# A nanobody against two helices of nitrogen regulatory protein P-II

A glycine at the end of a helix leaves a patch of backbone exposed on nitrogen regulatory protein P-II from Alphaproteobacteria. Around it, this helix and its neighbour form an alanine-rich surface with charged edges.

Target: MITTFRRQKIEILVDAPLVRRVAAAAAGVGIVHYTLVPTLGGVGARGAWSDDQVTGAEAKVLFVAVTGEEKAEALATALAPLLDSHGLMLMIGPVEVVRGEKF

Starting nanobody: QVQLQESGGGLVQPGGSLRLSCAASGDVSSINILGWYRQSPGKQRELVATILSSGRTIHVYSVKGRFTISRENAKNAWYLQMNSLKPEDTGVYYCHAILLDLRHSWGQGTQVTVSS

Predicted structure:
Amino acid sequence: MITTFRRQKIEILVDAPLVRRVAAAAAGVGIVHYTLVPTLGGVGARGAWSDDQVTGAEAKVLFVAVTGEEKAEALATALAPLLDSHGLMLMIGPVEVVRGEKF
Amino acid sequence: QVQLQESGGGLVQPGGSLRLSCAASGDVSSINILGWYRQSPGKQRELVATILSSGRTIHVYSVKGRFTISRENAKNAWYLQMNSLKPEDTGVYYCHAILLDLRHSWGQGTQVTVSS
Repeated sequence: MITTFRRQKIEILVDAPLVRRVAAAAAGVGIVHYTLVPTLGGVGARGAWSDDQVTGAEAKVLFVAVTGEEKAEALATALAPLLDSHGLMLMIGPVEVVRGEKF
Repeated sequence: QVQLQESGGGLVQPGGSLRLSCAASGDVSSINILGWYRQSPGKQRELVATILSSGRTIHVYSVKGRFTISRENAKNAWYLQMNSLKPEDTGVYYCHAILLDLRHSWGQGTQVTVSS
């Protein structure tokens, strides 16, 4: 039986030009380990996006982190004013991790 | 734009105290996250403590119970009270503000040296 630890997984879908600012906000609440995942494209409430645009301005990146509940709540609070105005999709959920000391 | 200026650094003996100040000017009402970071020689800059516009604070484990971040609204100023200082607290301390629209600014830094 593998021992697991409860943490919070954060996923933020964000326009590529804003991803560094999202990472800075995450660092500002102590979330310093994350993965950036490029997306091929998709369809959301505000329409479609794709990574095949010449400028890349319409591309979106998925910011992924696993952290403790306090830091996840702090980041969500900080980003809440931007969800509608800047088109961020913020997903937070419980996750079990195998090596809890790394999160 | 927001401009940040740190002050209050210096030389102090182990066990001593310092209070760092961060004075903000410009679009101060848009500051969402204000953090104190430090950089020791040969290391990367790391978060020490943060305060959100809601008043919520976060302190990293290595300073919890010894350092306290606070805000003085009347002066547009933020403080880091540092008690029980240790040699490993030595470094350049920076103030960093993230605005509601995610723009951000760094201060210039203030040196803190803890040695006997």

All structures here are predicted, and each effect comes from comparing modelled interfaces rather than from measurement. Numbering is sequential along each chain, and target residues are labelled as such. Each design mutates the baseline, the best nanobody so far.

## CDR1 and CDR2 on the central patch

Design 1 makes Ile58Leu in CDR2, where isoleucine rests on target Val29. The predicted effect is negative. No reliable pose emerges, but since the side chains are isomers, branching probably matters.

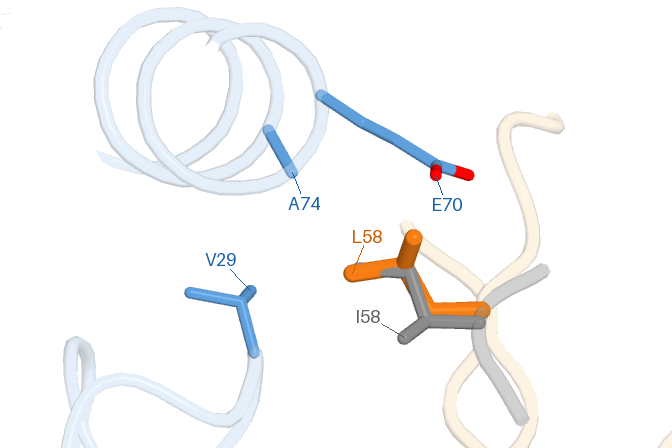
Ile58Leu near target Val29, Glu70 and Ala74, with the old side chain gray, the new one orange and target residues blue. Throughout, dashed lines are the polar contacts of just the one model drawn; the text counts only contacts that most of the models share.

Design 2 combines Ile33Trp in CDR1 with Leu52Met in CDR2. Ile33 covers target Ala25, Gly28 and Ala78, while Leu52 meets target Ala74 and Thr77. The pair is expected to reduce affinity. Its placement is uncertain; either replacement might fit this close-packed patch poorly.

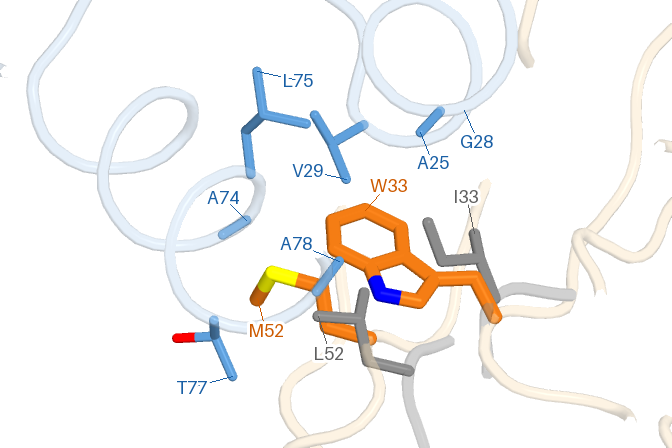
Ile33Trp and Leu52Met, overlaid on the baseline pose, near target Ala25, Gly28, Ala74 and Ala78.

## CDR3 and CDR2 across the helices

Design 3 brings Ile98Trp and Leu100Phe to CDR3. Ile98 touches target Ala24 and Ala25, and Leu100 grazes target Pro81 and Leu82. The combination is predicted to stabilize the complex and becomes the baseline.

Trp98 keeps the alanine contacts, reaches target Arg21, Leu79 and Leu82, and hydrogen-bonds to that arginine's backbone. Phe100 settles against target Pro81 and Leu82. Nearby, Leu102 gains target Leu18 and His86, and His104 gains target Ala24. The larger rings plausibly bury more nonpolar surface, though their contributions cannot be separated.

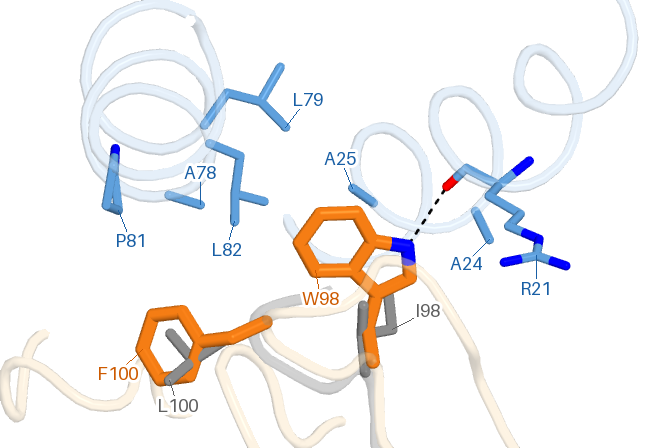
Ile98Trp and Leu100Phe with target Arg21, Ala24, Ala25, Pro81 and Leu82.

Design 4 carries Thr50Val, Ile58Leu and Arg103Trp. Thr50 hydrogen-bonds to the backbone of target Gly28, Ile58 touches target Val29, and Arg103 lies near the like-charged target Arg21. The design badly underperforms in silico and has no dependable pose. Valine lacks threonine's hydroxyl, which may compound the cost already seen for Leu58.

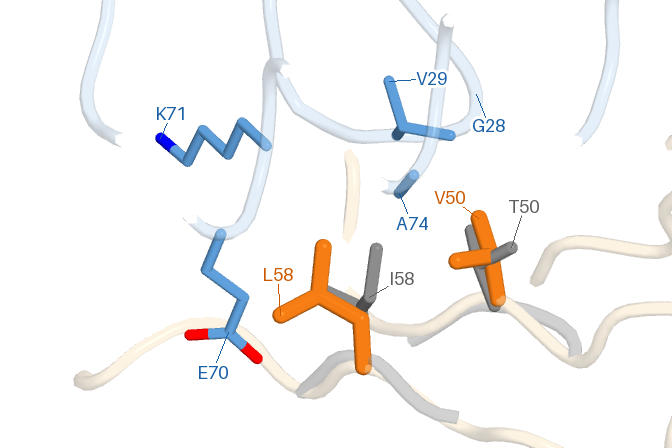
Ile58Leu and Thr50Val, overlaid on the baseline pose, near target Gly28, Val29 and Ala74.

Design 5 makes Leu102Phe, where leucine contacts target Leu18, Arg21, Leu82 and His86. The mutation is predicted to be neutral and is not kept. The ring adds target Val22 and Leu88, and Arg103 no longer sits close to target Arg21, so extra contacts need not bring a gain.

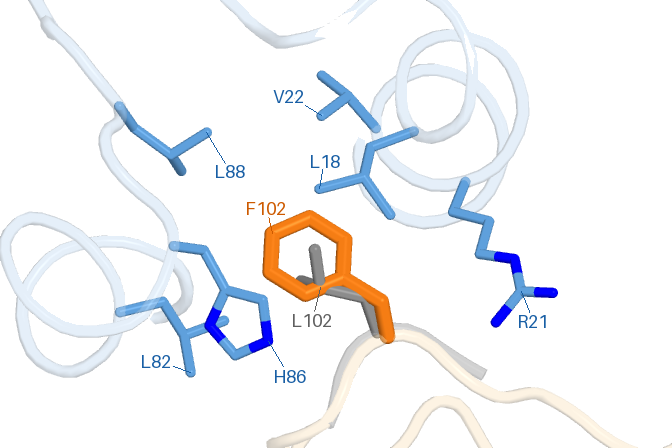
Leu102Phe among target Leu18, Arg21, Val22, Leu82, His86 and Leu88.

Design 6, Ile58Lys, changes the residue lying against target Val29. It is predicted to be strongly deleterious. The nanobody cannot be placed with confidence; a flexible, charged chain is probably a poor substitute for compact nonpolar packing.

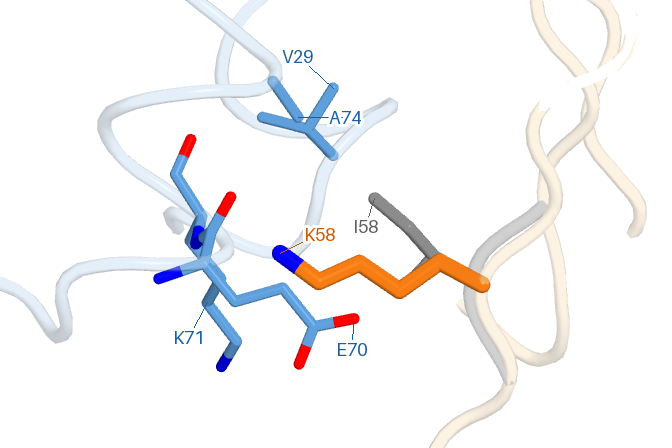
Ile58Lys, overlaid on the baseline pose, near target Val29, Glu70 and Lys71.

Design 7 pairs Leu52His with His104Glu, at positions touching target Ala74 and Ala24 respectively. A large reduction in affinity is expected. The pose is unresolved, but both mutations would offer polar groups to methyl side chains that cannot hydrogen-bond with them.

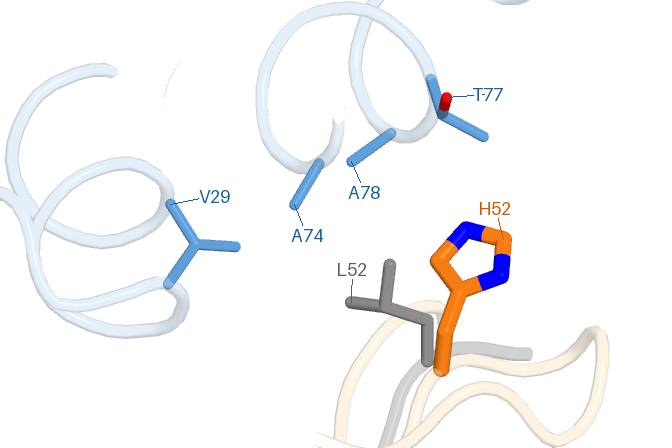
Leu52His, overlaid on the baseline pose, near target Ala74, Thr77 and Ala78.

Design 8 introduces Thr50Ala, Ile58Ser and His96Phe. Thr50 bonds to target Gly28 and Ile58 meets target Val29, while His96 has no consistent partner. The predicted effect is strongly negative, with no trustworthy pose. Shortening the CDR2 residues may sacrifice both hydrogen bonding and packing, and Phe96 could also contribute.

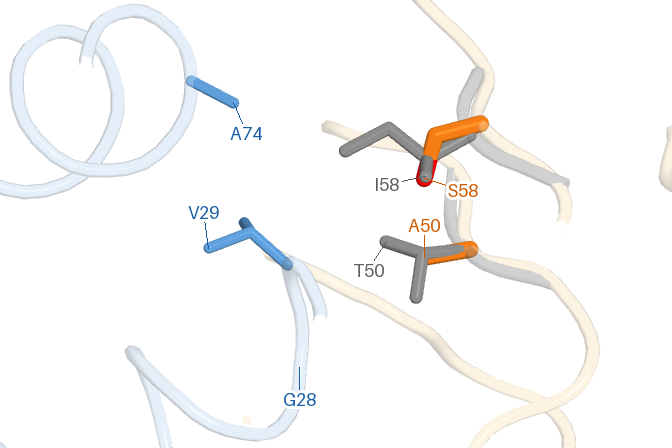
Ile58Ser and Thr50Ala, overlaid on the baseline pose, near target Gly28, Val29 and Ala74.

Design 9 combines Phe100Pro, Leu102Phe and His104Gln. Phe100 lies on target Pro81 and Leu82, Leu102 in the patch around target Leu18, and His104 on target Ala24. The set is predicted to destabilize the complex severely, and its geometry is unclear. Since Leu102Phe alone is neutral, suspicion falls on proline constraining the loop or on losing the rings at 100 and 104.

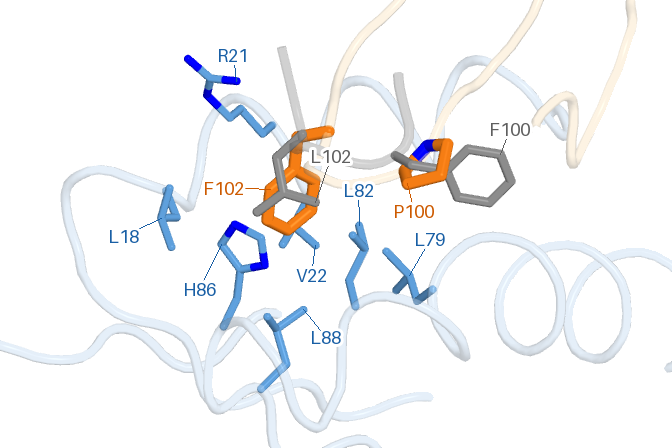
Leu102Phe and Phe100Pro near target Leu18, Arg21, Leu82 and His86.

## The charged edges and the surface between them

Design 10 joins Arg56Met to Leu102Phe. Arg56 forms a salt bridge with target Glu73 and touches target Ala74; Leu102 contacts target Leu18, Arg21, Leu82 and His86. This design outperforms the baseline in silico, and both mutations carry forward.

Met56 lies against target Glu73 and Ala74, and Phe102 against target Arg21, Leu82 and His86. Leu52 gains target Thr77, and Ile58 gains target Glu70 and Lys71. Comparison with design 5 points to methionine, which may let CDR2 sit more snugly at the price of an exposed salt bridge.

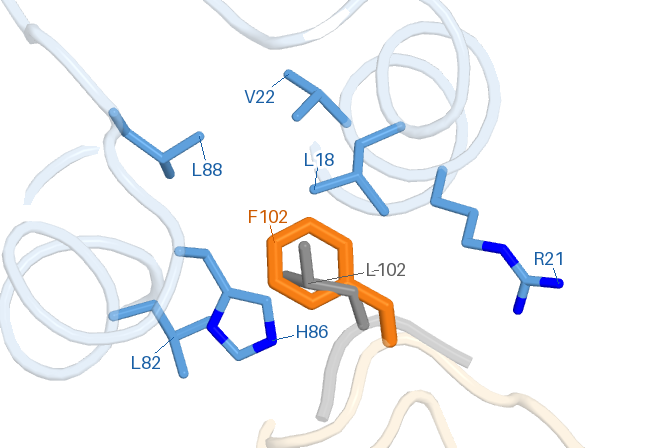
Leu102Phe beside target Leu18, Arg21, Leu82 and His86.

Design 11 makes Thr50Val and Leu52Ile. Thr50 bonds to the backbone of target Gly28, and Leu52 spans target Ala74, Thr77 and Ala78. Together the mutations are expected to reduce affinity sharply. Ile52 keeps the same partners, but Val50 trades the hydrogen bond for contact with target Val29. Ile33 loses target Ala25, and Trp98 loses its backbone bond and target Leu82. The threonine hydroxyl may align the whole interface, although it is not tested alone.

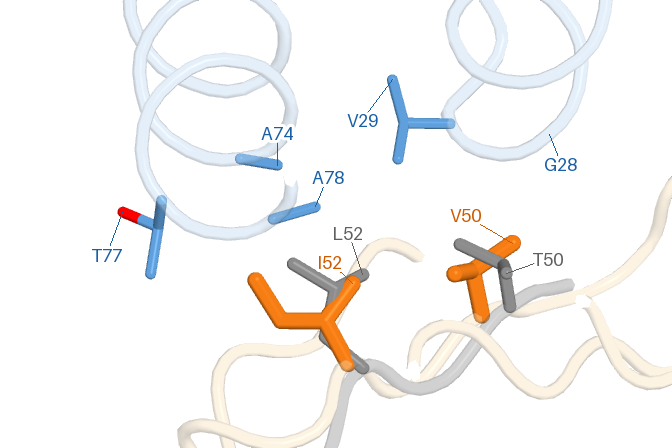
Leu52Ile and Thr50Val with target Gly28, Val29, Ala74, Thr77 and Ala78.

Design 12 combines Leu52Tyr, at that same helical patch, with Trp98Val. Trp98 bonds to the backbone of target Arg21 and covers target Ala24, Ala25 and Leu82. The pair is predicted to be highly deleterious. No convincing pose forms; tyrosine may crowd the helix while valine leaves a gap and cannot make the bond.

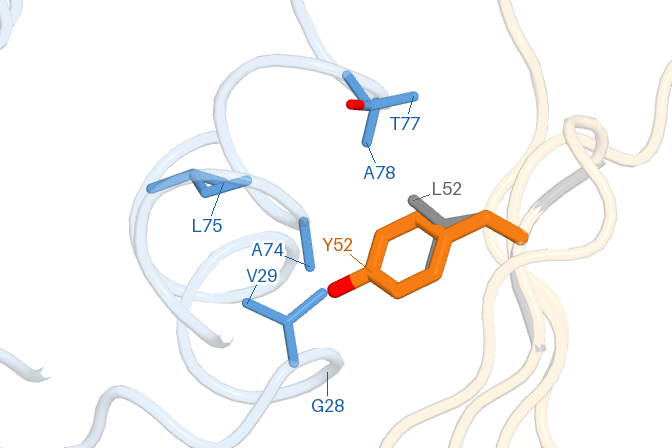
Leu52Tyr, overlaid on the baseline pose, near target Ala74, Thr77 and Ala78.

Design 13 makes Arg103Trp, where arginine now only brushes target Arg21. The predicted effect is positive, and Trp103 joins the baseline. Tryptophan touches that residue just as lightly, so contacts do not explain the gain. Removing a positive charge near the target's arginine is one possibility.

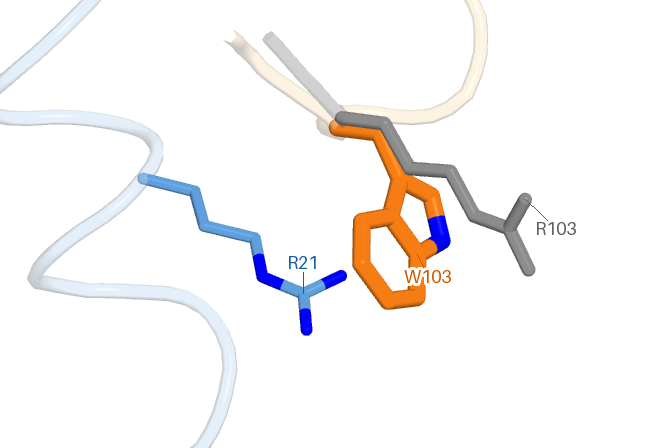
Arg103Trp beside target Arg21.

Design 14 carries Met56His, Asp101Leu and Trp103Thr. Met56 rests on target Glu73 and Ala74, Asp101 skims target Arg21 and His86, and Trp103 skims target Arg21. Marked destabilization of the complex is predicted. Without a reliable pose the cause stays open, though histidine may not reproduce methionine's pliable packing.

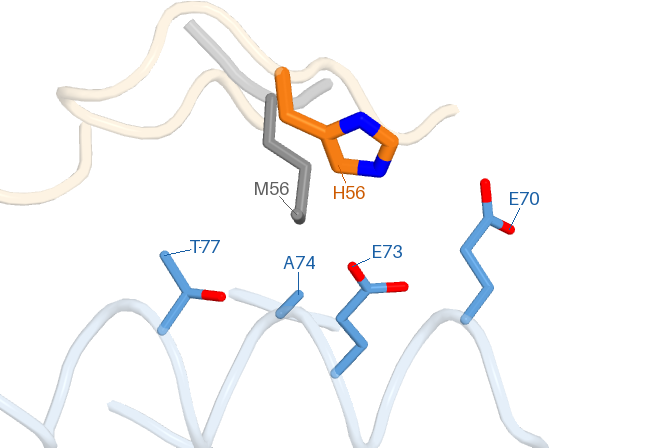
Met56His, overlaid on the baseline pose, near target Glu73, Ala74 and Thr77.

Design 15 pairs Ile58Leu with Trp103Gly. Ile58 contacts target Val29, Glu70, Lys71 and Ala74, while Trp103 hardly reaches target Arg21. The design underperforms in silico. Leu58 loses target Val29 and Gly103 has no stable contact, although framework Lys64 gains a salt bridge to target Glu70. The result echoes design 1, again suggesting a preference for isoleucine's shape.

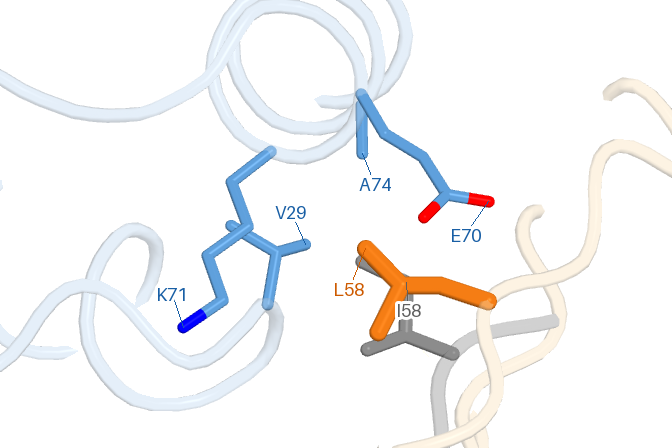
Ile58Leu with target Val29, Glu70, Lys71 and Ala74.

Design 16 combines Asp101Ser, Trp103Gly and His104Leu. Asp101 lightly touches target Arg21 and His86, Trp103 grazes target Arg21, and His104 rests on target Ala24. The set is expected to enhance affinity and is kept.

Ser101 makes a backbone hydrogen bond with target Arg21. Gly103 only brushes that arginine, as Leu104 does target Ala24, Ala27 and Gly28. Framework Tyr37 shifts its hydrogen bond from the backbone of target Gly28 to that of target Ala27, Leu47 moves from target Gly28 to Gly30, and Ile33 gains target Val29. A reshaped CDR3 may let the nanobody reseat slightly, but no single mutation can take the credit.

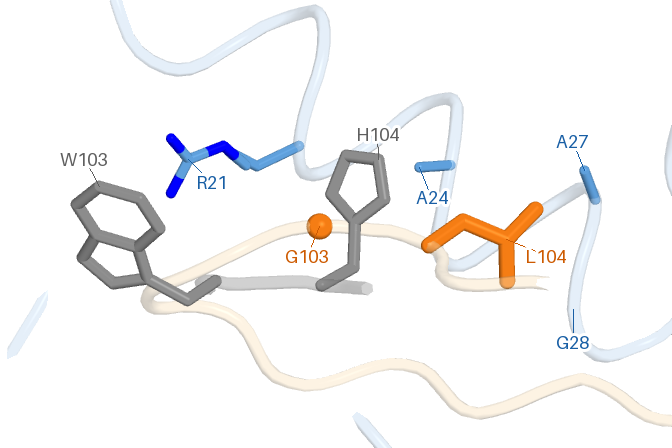
His104Leu and Trp103Gly near target Arg21, Ala24, Ala27 and Gly28.

## The whole interface

Design 16 is the best overall, far outperforming the start in silico with a confidently modelled interface. It carries Arg56Met, Ile98Trp, Leu100Phe, Asp101Ser, Leu102Phe, Arg103Gly and His104Leu.

Final nanobody: QVQLQESGGGLVQPGGSLRLSCAASGDVSSINILGWYRQSPGKQRELVATILSSGMTIHVYSVKGRFTISRENAKNAWYLQMNSLKPEDTGVYYCHAWLFSFGLSWGQGTQVTVSS

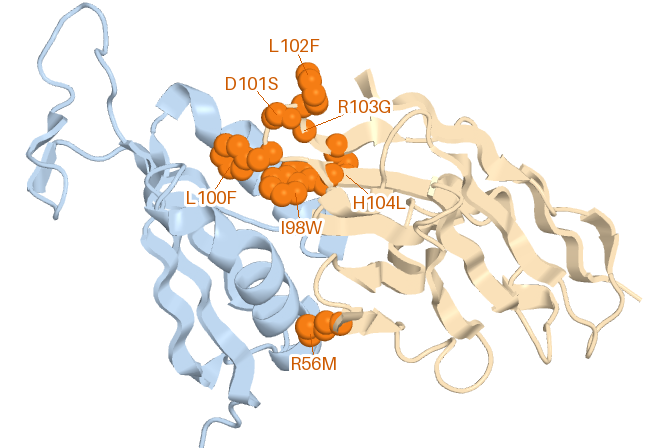
The final complex, with the target pale blue, the binder pale orange and side chains that differ from the start as orange spheres.

The predictions favor nonpolar packing held in place by hydrogen bonds to the target's backbone. Ile33 and Leu52 cover the central alanines, while Met56 and Ile58 lie along the helix around target Ala74. Thr50 and His96 bond to target Gly28, and Tyr37 to target Ala27.

In CDR3, they favor aromatics at 98 and 100 and an uncharged residue at 103. Trp98 bridges the helices, and Phe100 finishes against target Leu18, Arg21, Leu82 and His86. Both join Ser101 in hydrogen-bonding to target Arg21, whereas Phe102 shows no benefit by itself.

They disfavor leucine or lysine at 58. On the less direct evidence of combined mutations, they also argue against removing the hydroxyl at 50, placing rings at 33, 52 or 56, and giving up the aromatics at 98 and 100.